What a nanobody needs to grip the leucine-rich face of a DUF2922 domain

The target here is a DUF2922 domain-containing protein from Lactobacillaceae, and its binding site poses a mixed chemical problem. The middle is greasy: leucines on neighbouring strands, with alanine, methionine, isoleucine and more leucine from the helices beside them. The rim is polar, with exposed backbone, a glutamine- and asparagine-bearing loop, an aspartate and a lysine. A binder has to bury hydrophobic side chains in the centre and still satisfy the hydrogen-bonding groups around it. The binder is a nanobody (VHH). Nothing below comes from a lab bench: the structures are computed, and each call on binding reflects how favorably a structure prediction model rates the interface.

Target sequence: MKHLELIYRNSDSKLTTLRLTYAQENLTEAATKKAMQDIAALKMFDNNGVNPYVEPVAARYVETNTDPIFDTRSAS

Starting nanobody: QVQLVETGGGLVQPGGSLRLSCTASGFTYPIELATWYRQAPGKQRELVAVIIVPEGRKNYTDSVRGRFTISRDNTKNMVYLQMNSLKPEDTAVYYCNVFGIDSWGQGTQVTVSS

Folding the sequences together gives this model.
């Protein structure tokens, strides 16, 4: 299953990633940017005074595959 | 097919309370990022509240801070907007949105009037 990563530049000019487990396939650039901009408009500062969601930088689908060589958990 | 369904609107007096509910019919995963918007007659849709569940973060537009609370019920996968101390200027159609779902529900009308 693919998850979605929303990548922002935070208020300290560093990258922050918001990870979401589910996303519809074929999200458009326009709709995704709009949603990310709406989140930024609320200025969600953390306990250190850093807003992690200032500038949308990227959005991407991410899929991880594993090929096990060894796994003792299947022996039960 | 995923559909957003808003409920809980109605007519209330100033100072009253309402709880809005949002369900994502056909969406089987936990809701992780949800927003409430509202649109008053002749105005553009404005953002009201956001919840980011994995981070435990919520925030609100200034005009509702301290009066409205956004939440998610983990068990029922529903998003709520508890609205207290309602004012006539809160009158609008309220919409929820769930990030990753590119559609809108019909909304639910909230009317605050004597």

Residues are numbered along each chain as shown. In the starting model, binder F99 (CDR3) fills the greasy centre, against target L4, L6, L20, T32 and A35. Binder L33 (CDR1) sits beside it on L20 and I39. Binder E32 (CDR1) hydrogen-bonds to T21 on the rim, and G100 (CDR3) pairs backbone to backbone with Q24. CDR2 covers the side around L18, L42, M44 and Y53, while framework Y37 and L47 meet D38.

The first mutant combines I52M in CDR2 with D102H in CDR3. Predicted affinity for the I52M, D102H variant goes up, so both changes enter the working design. I52 lies against target L18, M44 and Y53, and M52 covers the same residues. D102 offers only a backbone hydrogen bond to Q24. H102 keeps it, adds contact with Q24, N26 and L27, and its side chain hydrogen-bonds to the backbone of E25. The longer reach of histidine probably helps, but the pair doesn't show which change matters more.

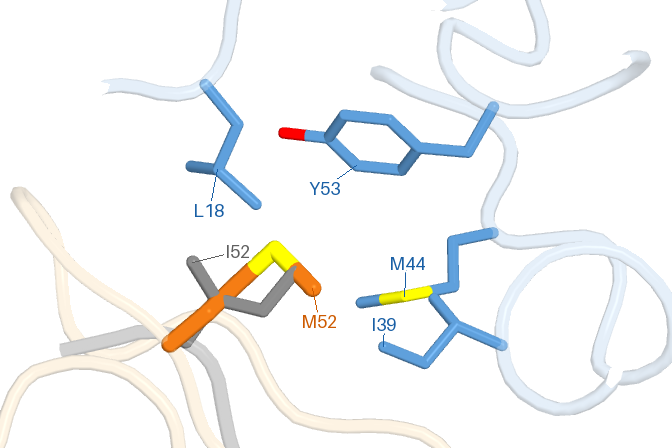
Close-up of I52M near target L18, I39, M44 and Y53, with the old side chain in gray, the new one in orange and the target's residues in blue. Throughout, dashed lines are the polar contacts of just the one model drawn; the text goes by what most predictions agree on, which may be fewer bonds.

Next comes L33F in CDR1 with I101T in CDR3. In silico, this variant's affinity declines sharply relative to the working design, which stays as it was. L33 rests on target L20 and I39, while I101 only grazes Q24. The model can't place the mutant reliably, so there are no new contacts to read. Phenylalanine may simply be too bulky beside L20, though I101T could share the blame.

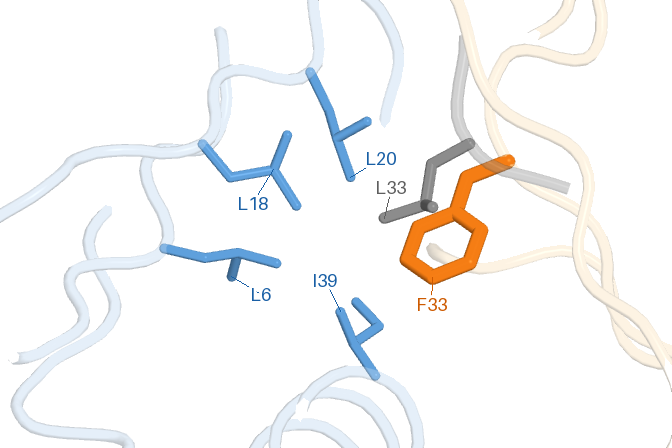
Close-up of L33F with target L6, L18, L20 and I39.

Another mutant carries E32H and L33W in CDR1 plus I101K and H102R in CDR3. Judged against the working design, the set is predicted to confer much weaker binding to the target, and none of it is kept. Before the changes, E32 holds T21 and touches L20, L33 covers L20 and I39, and H102 lines the Q24–L27 loop. Again the model settles on no trustworthy arrangement. Tryptophan's size at 33 is a plausible problem, but four changes at once can't be separated.

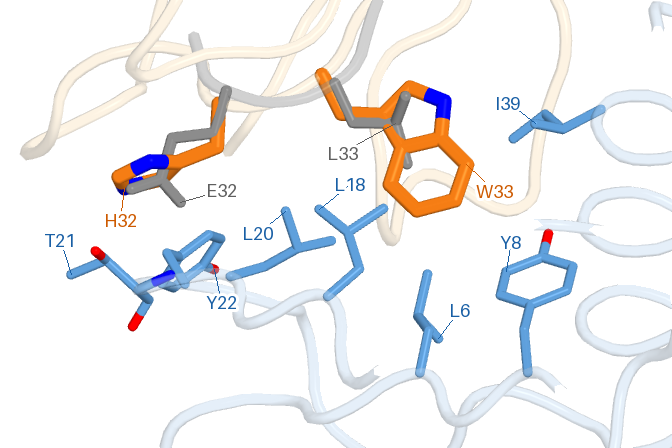
Close-up of E32H and L33W, with the variant laid onto the earlier design's pose, near target L6, Y8, L18, L20, T21, Y22 and I39.

E32Y tests a single CDR1 position. The E32Y variant shows strongly reduced predicted binding to the target, so E32 stays. The glutamate's side chain hydrogen-bonds to both the backbone and the side chain of T21, and it also lies against L20 and T21. With tyrosine there, the model is unsure how the partners meet. My inference is that a bulky aromatic ring is a poor substitute for a compact, charged acid at this spot.

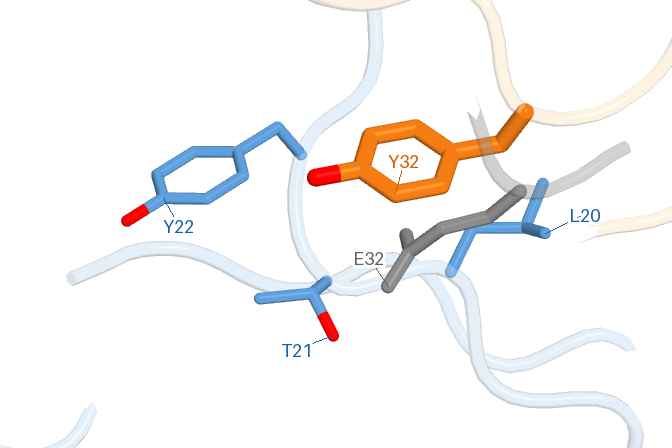
Close-up of E32Y with target L20, T21 and Y22.

This mutant changes Y29G and E32D in CDR1, M52I in CDR2 and H102S in CDR3. In the computed model, the combination renders the binder less sticky toward the target, and the working design doesn't change. Y29 leans on target Y22, and G29 reaches nothing. D32 keeps the hydrogen bond to the T21 backbone but loses the rest of E32's contacts. I52 touches L18, F45 and Y53, giving up M44. S102 loses the whole loop contact, and G100's backbone pairing with Q24 goes too. Shorter side chains plausibly explain much of this, without saying which one costs most.

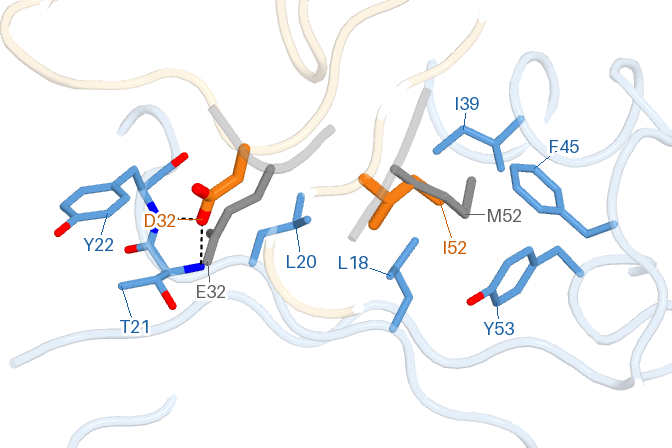
Close-up of E32D and M52I near target L18, L20, T21, Y22, I39, F45 and Y53.

L33I in CDR1 and F99V in CDR3 both alter the greasy centre. Predicted affinity for the L33I, F99V variant stays about the same, and the working design is retained. I33 covers L18 and L20 rather than L20 and I39. F99 spreads over L4, L6, L20, T32, A35, M36 and I39, whereas the smaller V99 keeps only L20. New contacts appear elsewhere: P30 meets Y22, E32 hydrogen-bonds to the Y22 backbone, and M52 reaches I39. They may offset the loss, but the contacts alone don't explain so even a result.

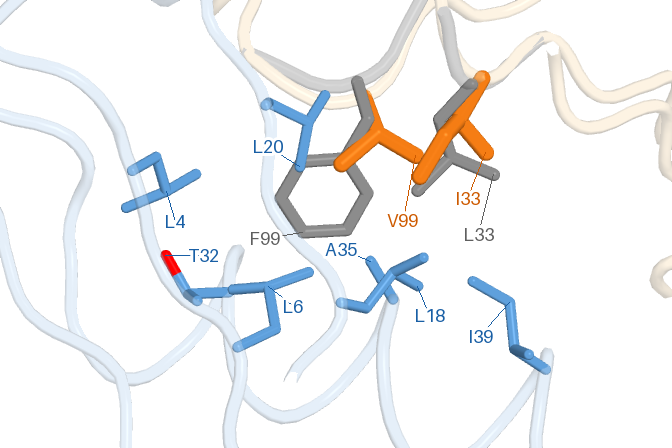
Close-up of F99V and L33I with target L4, L6, L18, L20, T32, A35 and I39.

Four CDR2 changes come together here: V50L, V53L, R57Y and K58R. In silico, the variant's affinity is about on par with the working design, so none is carried forward. V50 sits on L42 and M44, and the larger L50 adds I39. Y57 settles on M44, where R57 makes only marginal contact with M44, D46, P52 and Y53. Position 53 has no steady contact before or after, and R58 has none either. Elsewhere, N59 loses its side-chain hydrogen bond to the K43 backbone and L33 loses I39. Small gains and losses may cancel.

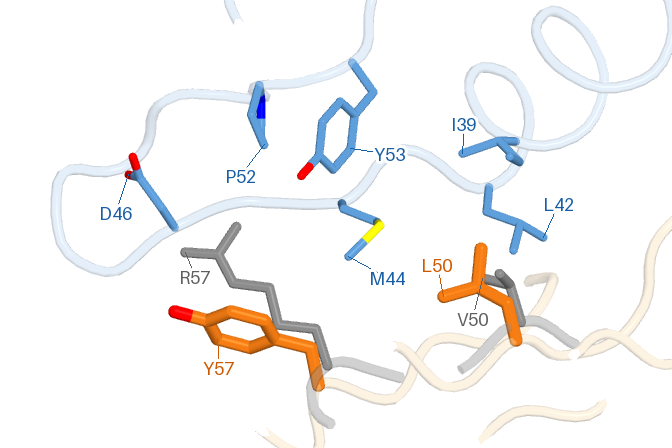
Close-up of V50L and R57Y near target I39, L42, M44, D46, P52 and Y53.

P54K is a single change at a CDR2 position that has no steady contact with the target. Judged against the working design, P54K is predicted to confer improved binding to the target, and K54 joins the working design. The lysine side chain hydrogen-bonds to the backbone of target R19. Nearby, V50 moves from M44 to I39, E55 gains L18 and R57 gains M44. The likely reason is polarity: lysine brings a hydrogen-bonding group to exposed backbone, and proline's side chain has none.

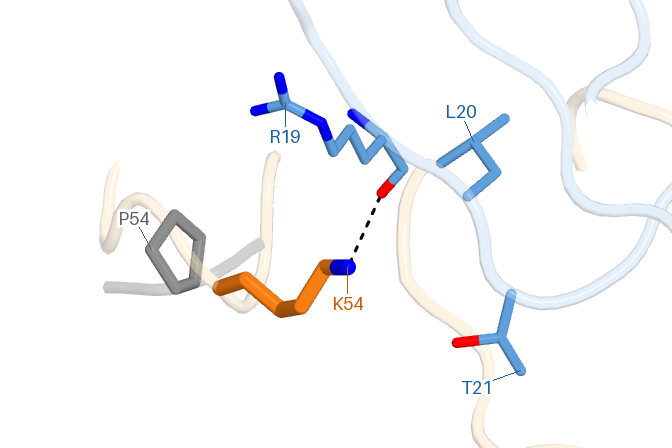
Close-up of P54K with target R19, L20 and T21.

G100K puts a long, charged side chain on CDR3's glycine. The G100K variant shows reduced predicted binding to the target, and G100 stays. K100 does find partners, with a side-chain hydrogen bond to the Y22 backbone and contact with Y22 and A23. But G100's backbone pairing with Q24 disappears, as does H102's backbone hydrogen bond to Q24, and F99 lets go of M36 and I39. The added side chain probably disturbs more than it contributes.

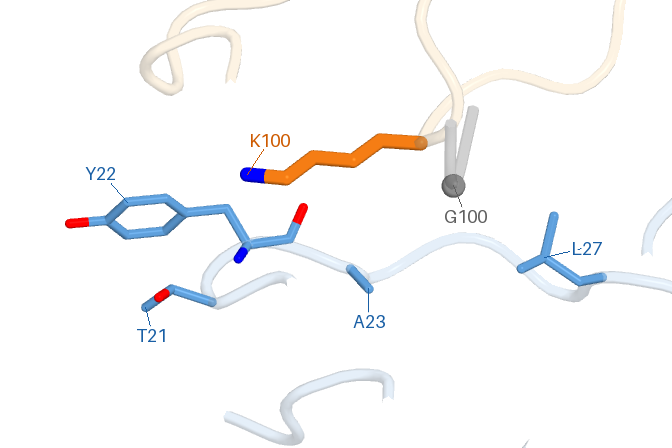
Close-up of G100K near target T21, Y22, A23 and L27.

Y29G and E32D in CDR1 are now joined by K54G and E55T in CDR2. The model renders this binder far less sticky toward the target, and the working design is unchanged. D32 keeps every contact E32 has with L20 and T21. Y29, though, loses M1 and Y22, K54 loses the R19 backbone, and E55 loses L18. R57 also drops both its hydrogen bond to Y53 and its contact there. Glycine has no side chain to reach with, which likely contributes at 29 and 54, but the individual costs stay unknown.

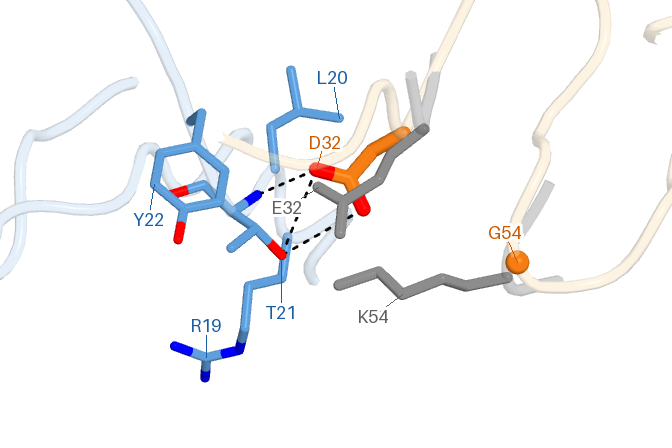
Close-up of E32D and K54G with target R19, L20, T21 and Y22.

N59D is a small swap at the end of CDR2. Predicted affinity for the N59D variant stays about the same, and N59 is kept for now. The asparagine side chain hydrogen-bonds to the backbone of L42 and K43 and touches L42 and M44, while D59 retains only M44. Those contacts would suggest a loss. The negative charge may be compensated by nearby K43, but the model shows no direct bond between them.

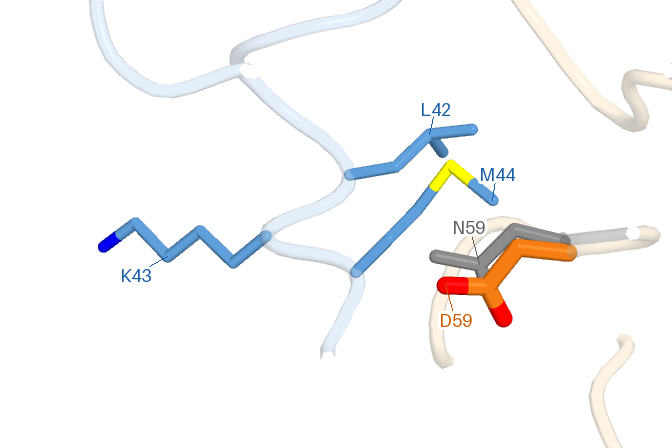
Close-up of N59D near target L42, K43 and M44.

M52I takes position 52 back to its original residue, this time alone. In silico, the M52I variant's affinity declines relative to the working design, so M52 stays. Both side chains touch L18, M44 and Y53, so the direct contacts don't explain the drop. Around them, E55 trades L18 for a hydrogen bond to Y53, and R57 trades Y53 for a hydrogen bond to the M44 backbone. Methionine's longer side chain may suit this greasy edge better than isoleucine's compact, branched one.

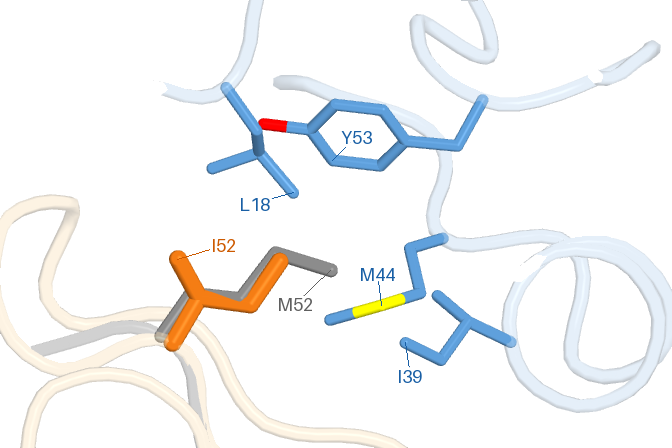
Close-up of M52I with target L18, I39, M44 and Y53.

This mutant combines P30S in CDR1, N59D in CDR2, and I101L and H102V in CDR3. Judged against the working design, the set is predicted to confer improved binding to the target, and all four changes are carried forward. Neither P30 nor S30 has steady contact. D59 again keeps only M44. L101 rests on Y22 and Q24, where I101 scarcely meets Q24. V102 gives up the side-chain hydrogen bond to the E25 backbone but retains the backbone bond to Q24 and contact with Q24, N26 and L27. Added hydrophobic contact at 101 is a reasonable explanation, not an isolated one. N59D alone is neutral, so it probably isn't the main source.

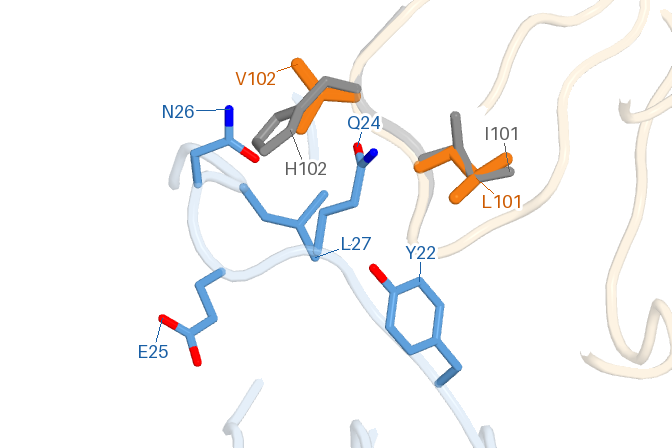
Close-up of H102V and I101L near target Y22, Q24, E25, N26 and L27.

G100L and L101V alter neighbouring CDR3 positions. The G100L, L101V variant shows strongly reduced predicted binding to the target, and both changes are dropped. L100 reaches L6 and L20, but the backbone pairing with Q24 is lost. V101 slips away from Y22 and makes only slight contact with Q24. F99 leaves L4 and L6 for Y22. The extra bulk at 100 may be displacing F99, although this pair can't separate that from the smaller side chain at 101.

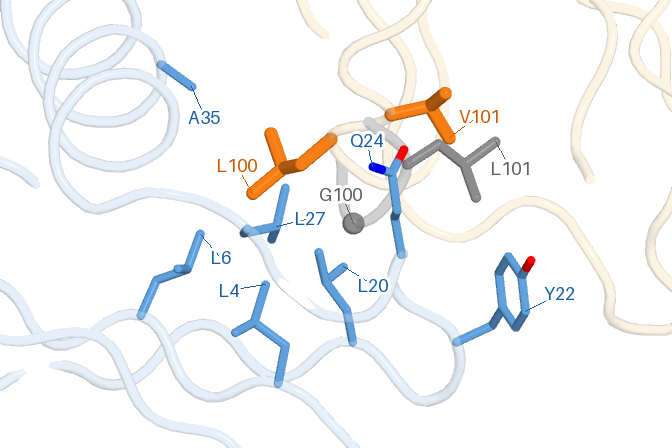
Close-up of G100L and L101V with target L4, L6, L20, Y22, Q24, L27 and A35.

Y29G and L33I together strip one CDR1 side chain and reshape another. By the model's estimate, they render the binder about as sticky toward the target as before, and the working design stands. Y29 covers M1, T21 and Y22, and G29 covers none of them. L33 sits on L20, while I33 touches L18 and L20. F99 loses L4, T32 and M36. The contacts don't explain why losing the tyrosine costs so little here.

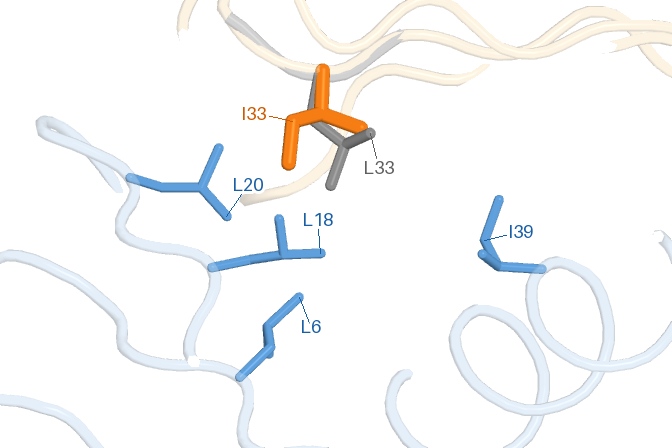
Close-up of L33I near target L6, L18, L20 and I39.

L33I on its own removes the tyrosine from the question. Predicted affinity for the L33I variant stays about the same, and L33 remains. I33 again adds L18 to L20, and F99 again loses L4, T32 and M36. V50 gains M44, and M52 gains I39. Leucine and isoleucine are close in size and equally greasy, which fits the tie.

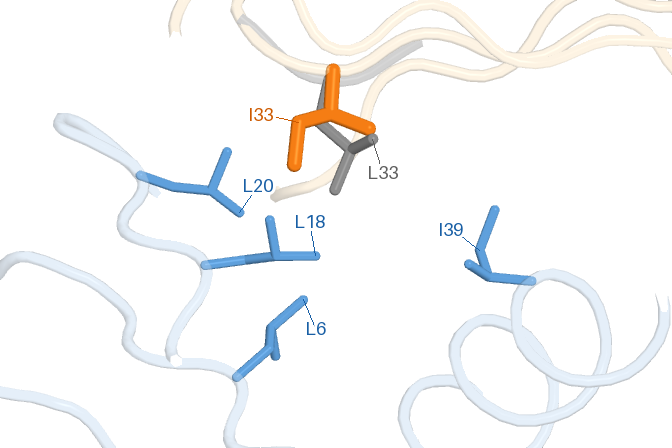
Close-up of L33I with target L6, L18, L20 and I39.

G100L alone leaves L101 in place. In silico, the G100L variant's affinity declines relative to the working design, so the glycine stays. L100 touches L6, L20 and L27 but forfeits the backbone pairing with Q24. F99 shifts off L4 toward Y22, V50 leaves I39, and R57 leaves Y53. Extra greasy contact evidently doesn't make up for these losses. The drop is smaller than when L101V comes along, which suggests L101 is worth keeping.

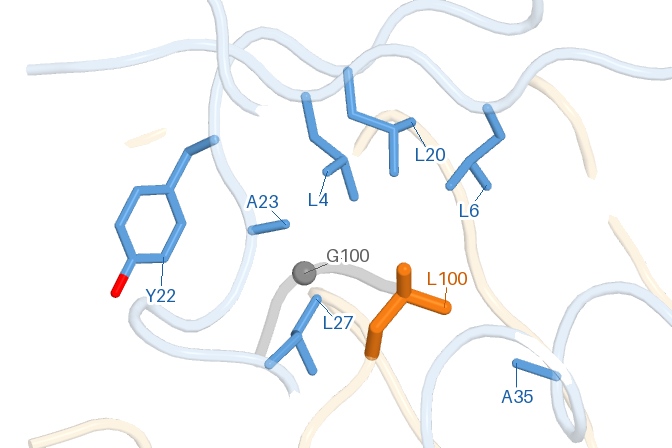
Close-up of G100L near target L4, L6, L20, Y22, A23, L27 and A35.

E32M in CDR1 is paired with D59T in CDR2. Judged against the working design, the pair is predicted to confer greatly diminished binding to the target, and neither change is kept. M32 rests on L18 and has none of E32's hydrogen bonds to T21. T59 still touches M44, as D59 does. The whole binder shifts: Y29 leaves Y22, L33 leaves L20, and Y37 loses its hydrogen bond to D38. Replacing a charged acid with a greasy side chain at this polar rim is the likelier culprit, though D59T isn't ruled out.

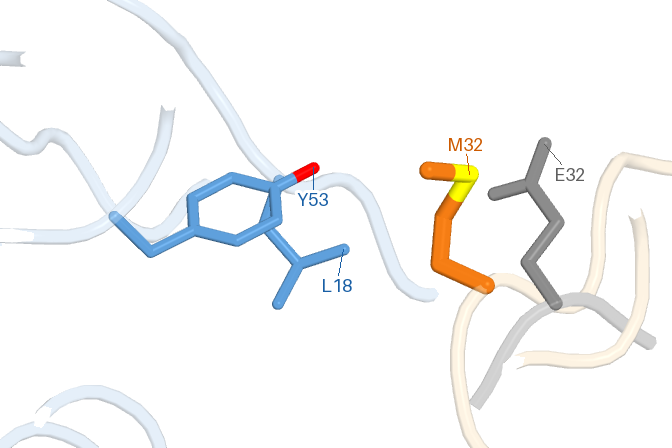
Close-up of E32M near target L18 and Y53, with the old binder laid onto the new pose.

The overall best is therefore the working design carrying P30S, I52M, P54K, N59D, I101L and D102V relative to the start, and its predicted binding is far better than the starting nanobody's.

Final nanobody: QVQLVETGGGLVQPGGSLRLSCTASGFTYSIELATWYRQAPGKQRELVAVIMVKEGRKDYTDSVRGRFTISRDNTKNMVYLQMNSLKPEDTAVYYCNVFGLVSWGQGTQVTVSS

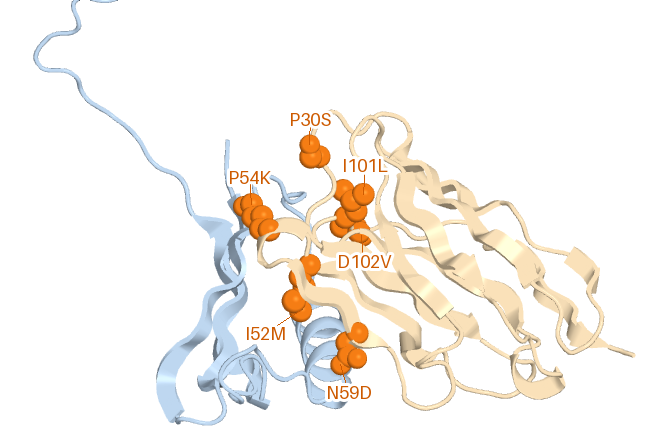
The whole final complex, with the target in pale blue, the binder in pale orange and the side chains that differ from the start as orange spheres.

So what does this target want? The predictions favor a compact acid at binder position 32, where glutamate hydrogen-bonds to T21. Tyrosine alone fares badly there, and the histidine and methionine versions fail in combinations. Position 100 favors glycine, since lysine and leucine each cost affinity on their own and lose the backbone pairing with Q24. Position 52 favors methionine over isoleucine against L18, M44 and Y53, and position 54 favors lysine over proline, to reach the R19 backbone.

The greasy centre calls for hydrophobic side chains of moderate size at 33. Leucine and isoleucine are interchangeable, while phenylalanine and tryptophan appear only in failing combinations. F99 makes broad contact, yet valine there, alongside L33I, is predicted to do about as well, so phenylalanine isn't proven essential. Along the Q24–L27 loop, leucine at 101 and valine at 102 look good as part of a set. Serine and arginine at 102 occur only in weaker mutants, so they are doubtful rather than excluded.

Some positions are forgiving: 59 accepts asparagine or aspartate, and Y29 can become glycine alongside L33I at little predicted cost. What to avoid is bulk at 100, loss of the acid at 32, and judging a change by its new contacts alone. Several mutants here gain contacts and are still predicted to bind worse.